Sequence variants of a nanobody against a phage RecA-dependent nuclease

The nanobody covered a largely helical surface of the recombination enhancement RecA-dependent nuclease from unclassified Caudoviricetes. This surface joined an N-terminal helix with helices and a connecting loop near the C-terminus, and mixed hydrophobic side chains with glycines and glutamates. Nothing was measured in a laboratory: all structures and effects came from computational prediction.

Target sequence: MNSKEKAHIEKVVSLGCVVCSELGIQDSPAEAHHIGNGTMGKKASNFEVIPLCPSHHRLGGYGVAVHAGRKAFESAYGTERGLLEIVLEKVNE

Starting nanobody sequence: QLQLVESGGGLVQAGGSMRLSCAASRNFYLLLVGWHRQAPGKQRELVAKIYRKETDYADSVKGRFTISRDNTKNTVYLQMNSLKVEDTAVYYCAARKLSQTSPYWGQGTQVTVSS

Structure prediction before any mutation:
């Protein structure tokens, strides 16, 4: 991972969880989640990353965490690409 | 900045139907989105609102208007059926976080209902 990608991911994570932020909850510490294209063996882009708290990323169960079920997560909170739009807007401000 | 653009307004006869669209410049699924309207000489009033999967309506439009969204198109709709002359107004889309009091507003779209 080159220095531009590393700086981008650090900036994204520093925003806090995008789901919490859109719900009006500030300062929710985030982990990096690479949004996928569904293709096995294809390298995920380090510029297509959204910040999610542990609950929305992996711990929150079905309908809360993206890793517990992407479609259920997207039904509750919006698509991964839709959330990425919000993140990229904030990063580019 | 979130930008909102309303479309779908125009002239319609009483008893007719019309669908308004509110297109956003980015995803706004987790924002509170409302349709408001303002008739000449009247105060702007909330018509319908949607927050995630929850909807609510002004009493004057219940059963006739339906707010909905398409998660893939950054768009919220107002389906207006059984239109009355008193529904004539400029219709505005507004969006905000629940933690904020000042919404982003669209430019408005005119709906004119003729008898």
């Amino acid at each position: 991972m080159n220095s531009k990608e590393k700086a981008h991911i650090e900036k994204v994570v520093s925003l806090g969880c995008v789901v919490c932020s859109e719900l009006g909850i500030q300062d929710s510490p985030a982990e990096a989640h690479h949004i996928g294209n569904g293709t096995m063996g294809k390298k995920a882009s380090n510029f297509e990353v959204i910040p999610l708290c542990p609950s929305h990323h992996r711990l929150g169960g079905y309908g809360v965490a993206v890793h517990a079920g992407r479609k259920a997560f997207e039904s509750a909170y919006g698509t991964e690409r839709g959330l990425l739009e919000i993140v990229l807007e904030k990063v580019n401000e | 900045q979130l930008q909102l653009v309303e479309s779908g307004g125009g002239l319609v006869q009483a008893g007719g139907s019309m669908r308004l669209s509110c297109a956003a410049s980015r995803n706004f699924y987790l924002l509170l989105v409302g349709w408001h309207r303002q008739a000449p000489g009247k105060q702007r009033e909330l018509v319908a609102k949607i927050y995630r999967k929850e909807t609510d309506y002004a009493d004057s439009v219940k059963g006739r208007f339906t707010i909905s969204r398409d998660n893939t198109k950054n768009t919220v709709y107002l389906q207006m059926n059984s239109l009355k002359v008193e529904d004539t107004a400029v219709y505005y889309c507004a969006a905000r976080k629940l933690s904020q009091t000042s919404p982003y507003w669209g430019q408005g779209t005119q709906v004119t209902v003729s008898s």

Residues were numbered sequentially along each chain, not by an antibody scheme. All edits were in the nanobody, and each variant was built on and compared with the incumbent, the best design up to that point. The starting design was the first incumbent.

L30Y/K53S replaced a CDR1 leucine that rested against target V19, E22 and Y77, and a CDR2 lysine that hydrogen-bonded to target S75. The variant was a far poorer predicted binder. It could not be placed reliably on the target, so its contacts were unknown, but tyrosine may have fitted badly in the space leucine occupied.

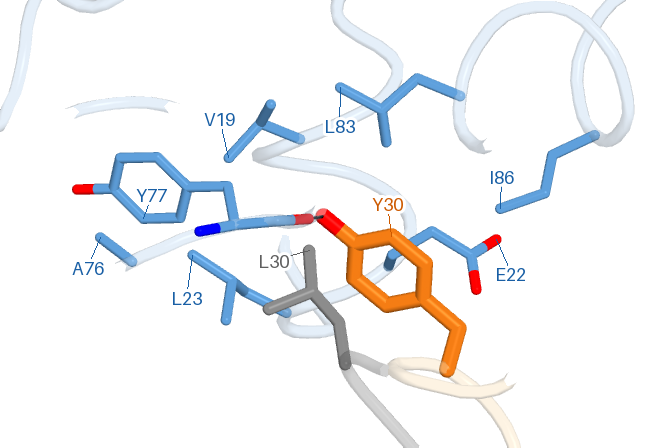
L30Y near target V19, E22 and Y77, with the old side chain in gray, the new one in orange and target residues in blue. Throughout, dashed lines are the polar contacts of just the one model drawn; only those that persist from model to model count as bonds in the text.

R26Y/K53S combined the same CDR2 edit with replacement of CDR1 R26, which formed salt bridges with target E22 and E89 and lay against I86. The pair was predicted to be strongly deleterious, and no dependable binding geometry emerged. Loss of the salt bridges was a plausible cause, although K53S could have contributed in both variants.

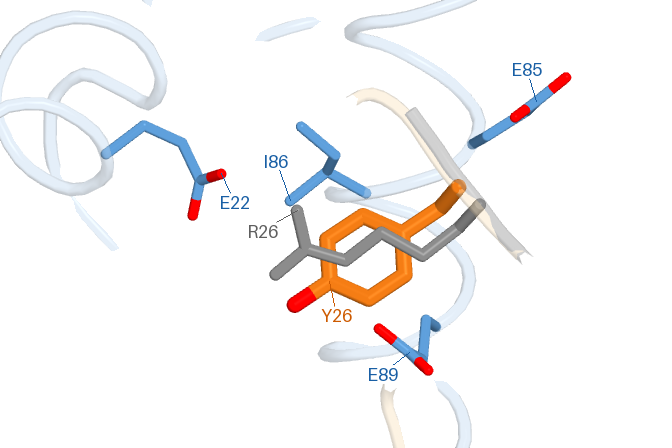
R26Y, overlaid on the incumbent's pose, with target E22, I86 and E89.

L30G/R52K altered two residues that touched target Y77, one in CDR1 and one in CDR2. These edits were predicted to destabilize the complex severely, leaving the nanobody's position uncertain. Glycine has no side chain to cover the hydrophobic patch and also loosens a loop, either of which might have mattered.

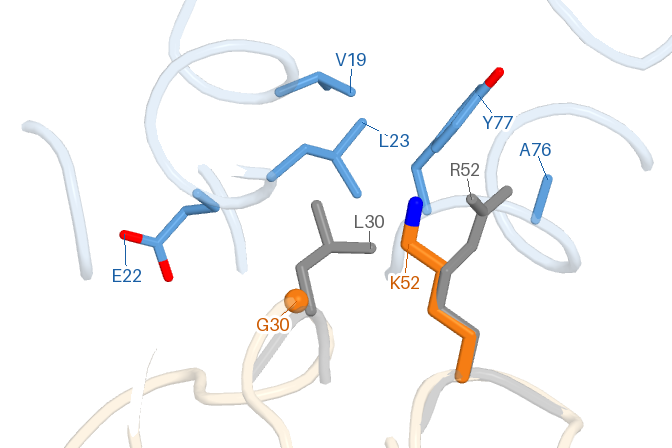
L30G/R52K, overlaid on the incumbent's pose, with target V19, E22 and Y77.

N27D/R52S changed R52 along with CDR1 N27, which contacted target G82 and I86 and made a backbone hydrogen bond to E85. Predicted binding was much poorer, with no trustworthy pose. Aspartate may have been repelled by target E85, while serine was probably too short to reach Y77.

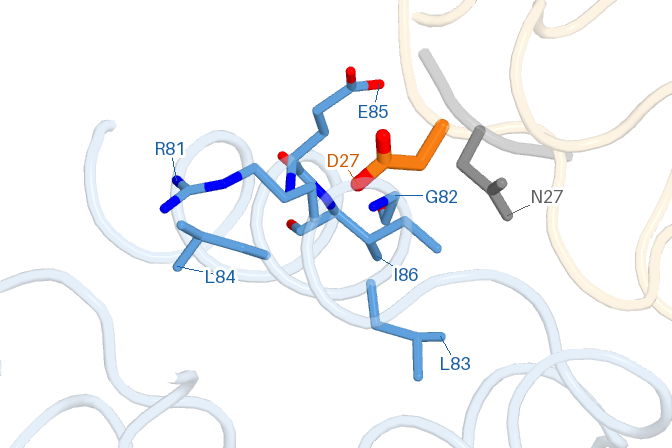
N27D, overlaid on the incumbent's pose, with target G82, E85 and I86.

R26L/N27D replaced the adjacent CDR1 residues that both leaned on target I86. The combination was predicted to be highly deleterious. No contacts could be assigned, but removing a positive charge and adding a negative one was unlikely to suit a surface bearing E22, E85 and E89.

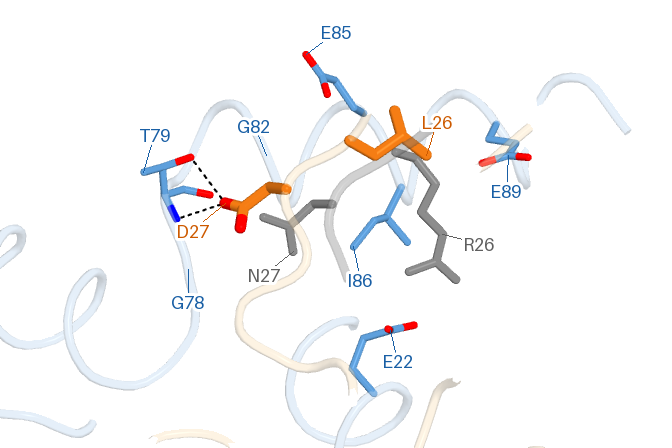
R26L/N27D beside target E22, E85, I86 and E89.

R26K/N27S edited the same positions, keeping a positive charge opposite target E22 and E89 and a small polar residue by G82. This was a much poorer predicted binder, without a settled orientation. Charge alone may not have substituted for the reach and hydrogen bonding of arginine, though the serine could equally have been responsible.

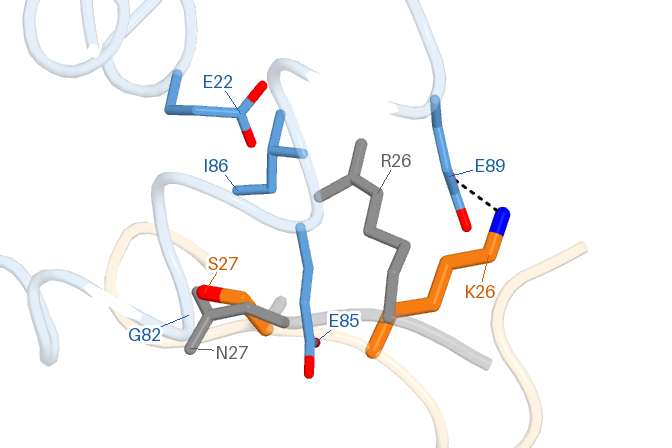
R26K/N27S with target E22, G82, I86 and E89.

N27K/L30V lengthened the residue over target G82 and I86 and shortened the one against V19, E22 and Y77. It was predicted to destabilize the complex greatly, and the interface was unresolved. Valine might have fallen short of the hydrophobic patch, and any attraction between lysine and target E85 did not rescue the pair.

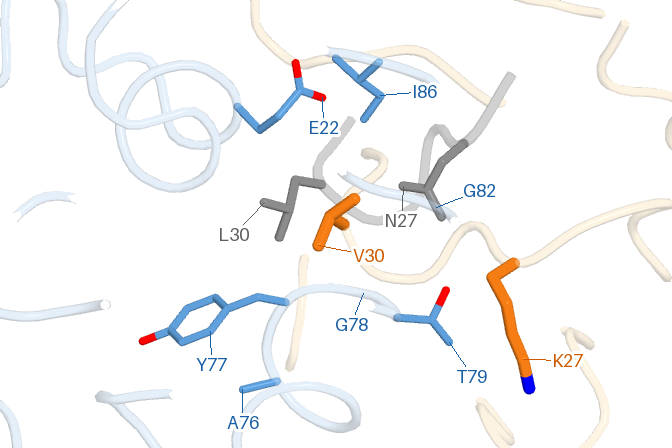
N27K/L30V with target E22, Y77, G82 and I86.

R26F/L31V exchanged the salt-bridging arginine and CDR1 L31, which only grazed target E22. The predicted effect was strongly deleterious. Although no reliable complex was available to inspect, phenylalanine cannot pair with glutamates, making position 26 the likelier source of the loss.

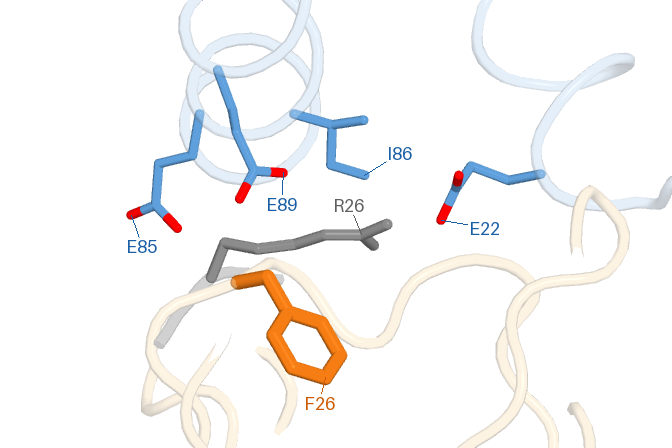
R26F, overlaid on the incumbent's pose, near target E22, I86 and E89.

R26E/Y29W reversed the charge facing target E22 and E89 and enlarged CDR1 Y29, which lay along target A76, Y77 and G78 and hydrogen-bonded to the S75 backbone. The result was a far poorer predicted binder with an ill-defined pose. Charge repulsion and loss of the tyrosine hydroxyl were both possible causes.

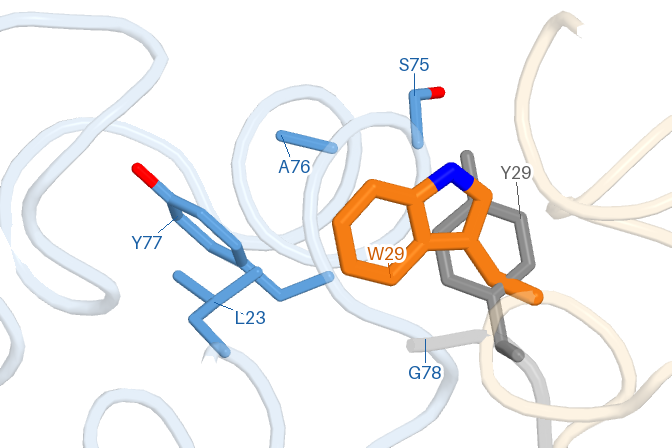
Y29W beside target S75, A76, Y77 and G78.

R26Y/Y29V removed the arginine next to target E22 and E89 and the ring that spanned A76 to G78. These edits were predicted to destabilize the complex markedly, and the new contacts could not be determined. Valine offers neither a flat face nor a hydroxyl, which may have compounded the missing charge.

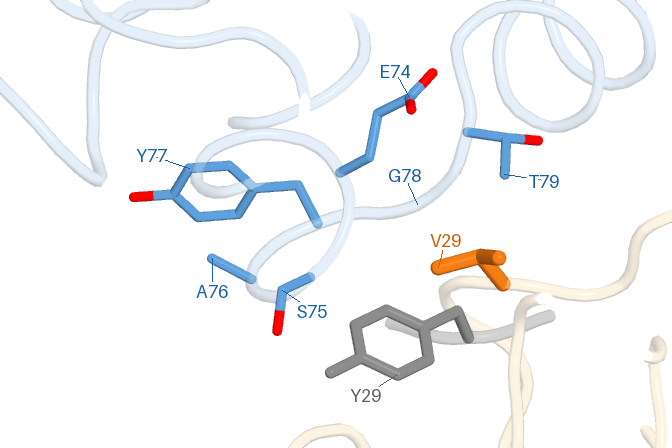
Y29V near target S75, A76, Y77 and G78.

L30R/R52Y put a charge in place of the leucine on target V19, E22 and Y77, and a ring in place of the arginine beside Y77. Predicted binding was far poorer, and the nanobody had no clear placement. Burying arginine in a partly hydrophobic site may have cost more than target E22 could repay.

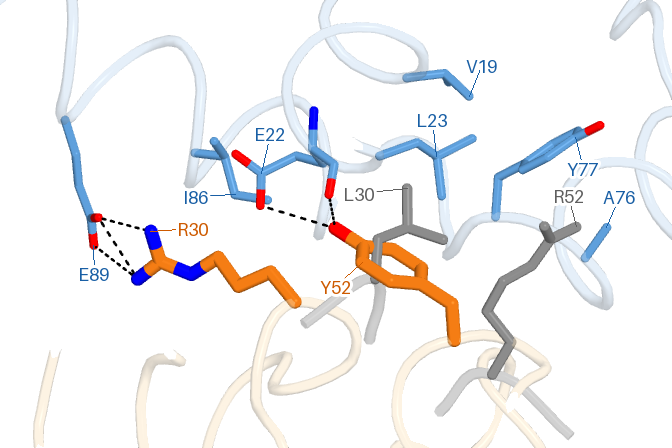
L30R/R52Y with target V19, E22, A76 and Y77.

K53N/Q100E replaced the lysine bonded to target S75 and a CDR3 glutamine with no persistent target contact. The variant was a far better predicted binder and became the incumbent. The new residues did little directly: N53 only brushed target S75, and E100 skimmed target G24 and Q26. Elsewhere in CDR3, K97 gained contact with target E22 and G24 and was no longer near the like charge of target K90, while S99 gained a hydrogen bond to the target L23 backbone. The benefit may therefore have come from a better-seated CDR3, but neither edit could be credited alone.

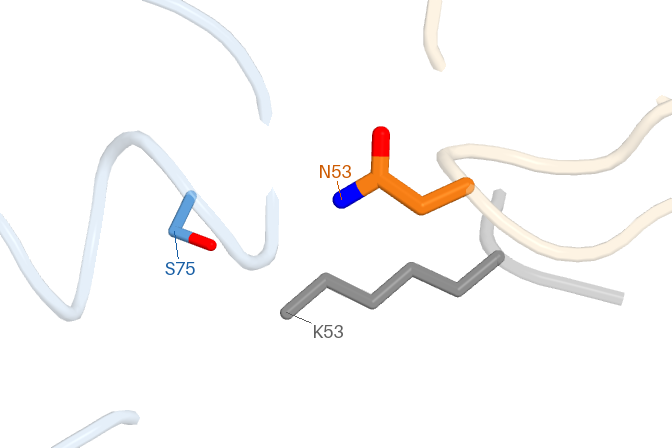
K53N next to target S75.

On this background, Y29L/K97T changed the tyrosine bonded to the target S75 backbone and the lysine that lay against target E22 and G24 and hydrogen-bonded to the S21 backbone. The pair was predicted to be severely deleterious and gave no credible pose. The shorter side chains probably could not preserve either hydrogen bond.

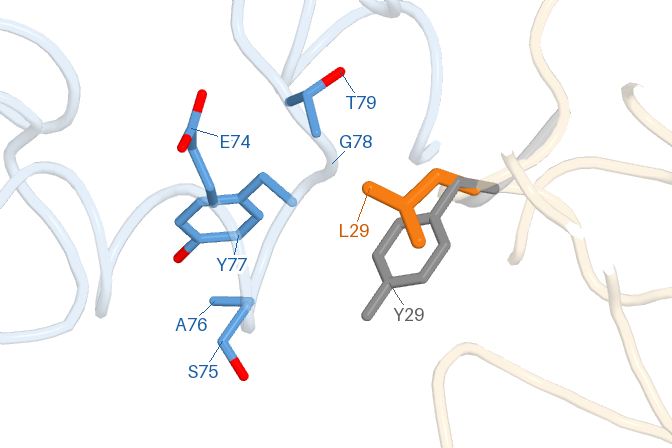
Y29L, overlaid on the incumbent's pose, with target S75, Y77 and G78.

R52Q/E100M replaced R52, which now rested on target A76 and hydrogen-bonded to its backbone, and E100, at the fringe of target G24 and Q26. It was predicted to destabilize the complex substantially, leaving the geometry in doubt. Glutamine may have lacked the necessary reach, or methionine may have undone an indirect effect of E100.

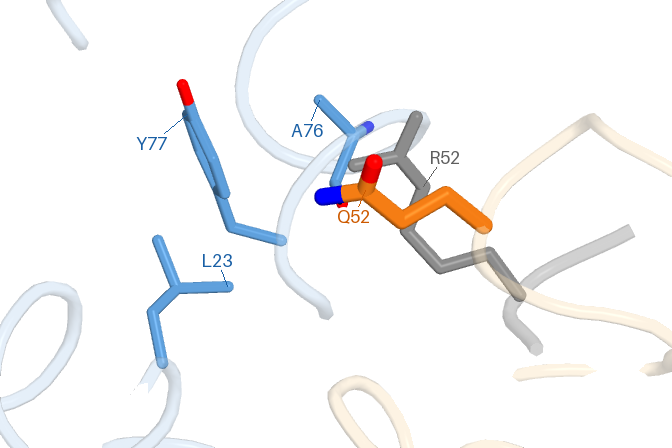
R52Q near target L23, A76 and Y77.

N27T/N53H edited the asparagine over target G82 and I86 and the one in marginal contact with S75. The variant was a much poorer predicted binder and could not be positioned with confidence. Branched threonine might have disturbed the CDR1 backbone, but the contacts offered no firm explanation.

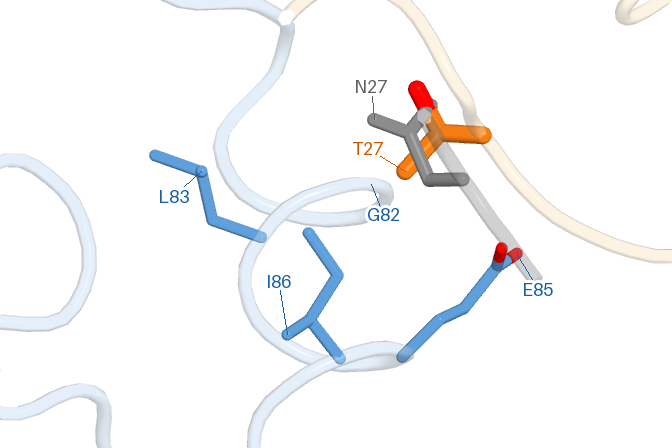
N27T with target G82, L83, E85 and I86.

Y29H/L31Y shrank the ring that met target S75, Y77 and G78 and enlarged the leucine at the edge of E22. The edits were predicted to be strongly deleterious, with no well-defined interface. Histidine may have been too short to reach the target S75 backbone, although crowding at position 31 was also possible.

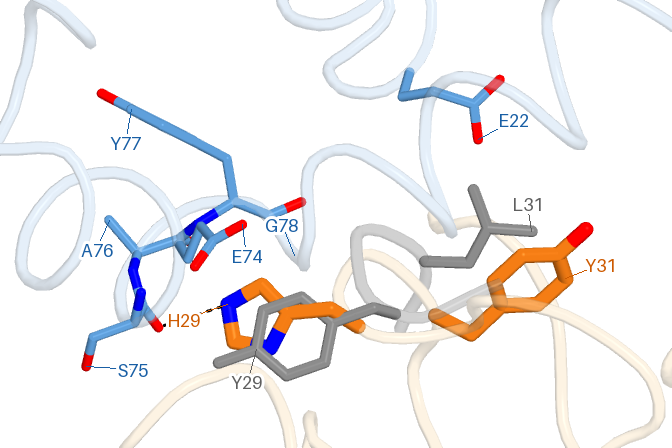
Y29H/L31Y beside target E22, S75, Y77 and G78.

Y29F/L31W removed the hydroxyl from the tyrosine bonded to target S75 and put an indole where leucine lightly touched target E22. This was a poorer predicted binder, though the loss was smaller than with Y29H/L31Y. F29 lay along target A76, Y77 and G78 without the hydrogen bond, and W31 hydrogen-bonded to target E22. Binder N27 lost contact with target G82, and both N27 and framework N74 lost their hydrogen bonds to target E85. The phenyl ring seemed to preserve local packing, but the new bond apparently did not offset these losses.

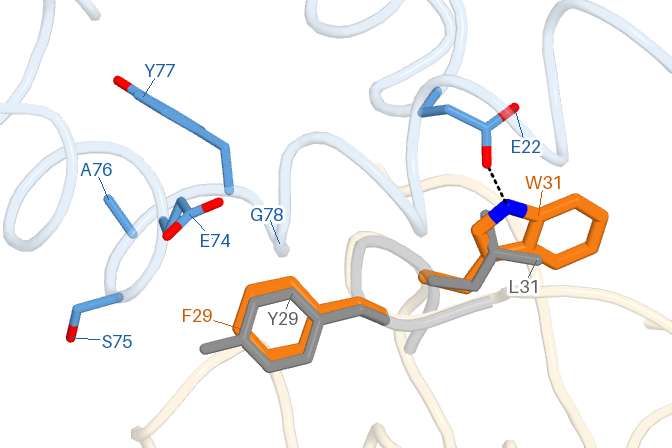
Y29F/L31W with target E22, S75, A76, Y77 and G78.

N27Y/L98V replaced the asparagine on target G82 and I86 and a CDR3 leucine that scarcely reached target L23. The pair was predicted to be beneficial and joined K53N/Q100E in the incumbent. Y27 kept the earlier contacts, including the backbone hydrogen bond to target E85, extended over G78 and L83, and hydrogen-bonded to the T79 backbone. V98 settled against target L23. The target glycines probably left room for a flat ring to approach the main chain, but both edits added packing and their contributions were not separated.

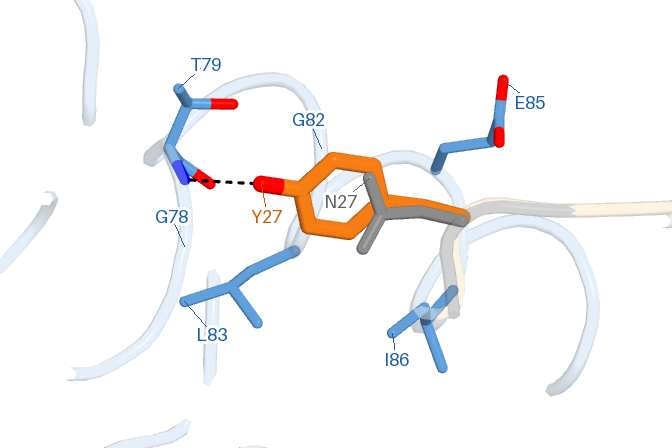
N27Y with target G78, T79, G82, L83, E85 and I86.

L31N/K97H changed the leucine bordering target E22 and the lysine that engaged target S21, E22 and G24. It was predicted to destabilize the complex greatly, and no reliable arrangement was found. Like threonine, histidine may have lacked the length and steady positive charge that suited lysine to this site.

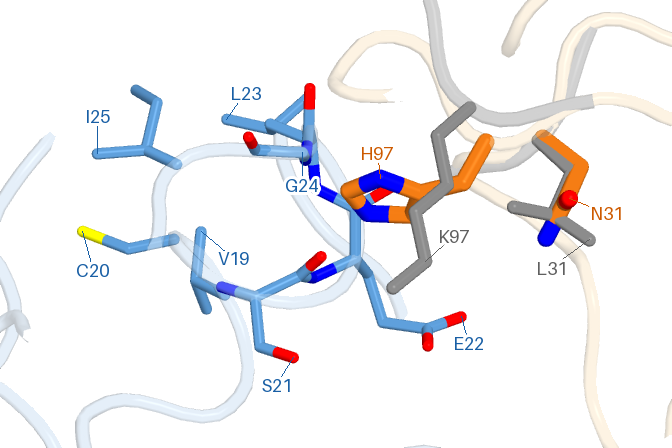
L31N/K97H, overlaid on the incumbent's pose, with target S21, E22 and G24.

The best design overall carried N27Y/K53N/L98V/Q100E. It was a far better predicted binder than the starting nanobody, and its interface was modelled with confidence.

Final nanobody sequence: QLQLVESGGGLVQAGGSMRLSCAASRYFYLLLVGWHRQAPGKQRELVAKIYRNETDYADSVKGRFTISRDNTKNTVYLQMNSLKVEDTAVYYCAARKVSETSPYWGQGTQVTVSS

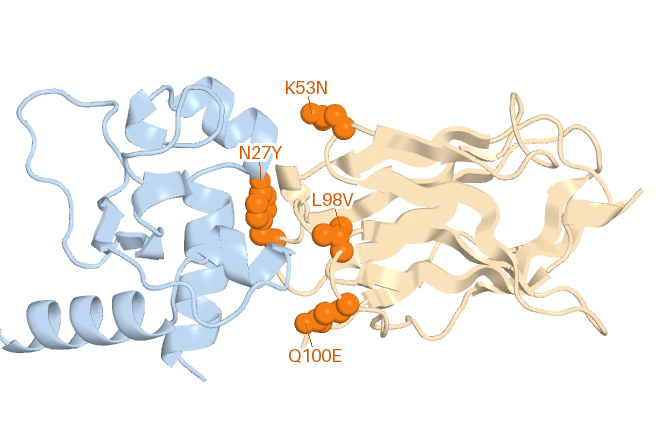
The final complex, with the target in pale blue, the nanobody in pale orange and the side chains that differ from the start as orange spheres.

The predictions favored an interface carried by CDR1 and supported by CDR3. In CDR1 they favored arginine at 26 to pair with target E22, tyrosine at 27 to cover target G78, G82, L83 and I86, tyrosine at 29 to lie on target Y77 and G78, and leucine at 30 to fill the patch at target V19, L23 and Y77. Both binder tyrosines combined flat packing with a hydrogen bond to the target backbone. In CDR3, a long, positive K97, a compact, hydrophobic V98 and a small, polar S99 held the target from S21 to G24. Binder R52 and N74 added hydrogen bonds to target A76 and E85, respectively, while N53 and E100 were favored as a pair despite little direct contact.

The predictions disfavored every variant that replaced binder R26, Y29, L30, R52 or K97, even conservatively, along with those that edited L31 or put a charged residue, serine or threonine at 27. Because all edits came in pairs, these preferences were inferences about single positions. Taken together, they favored keeping the central side chains, avoiding like charges across the interface, and adding packing and hydrogen bonds to the target backbone around that core.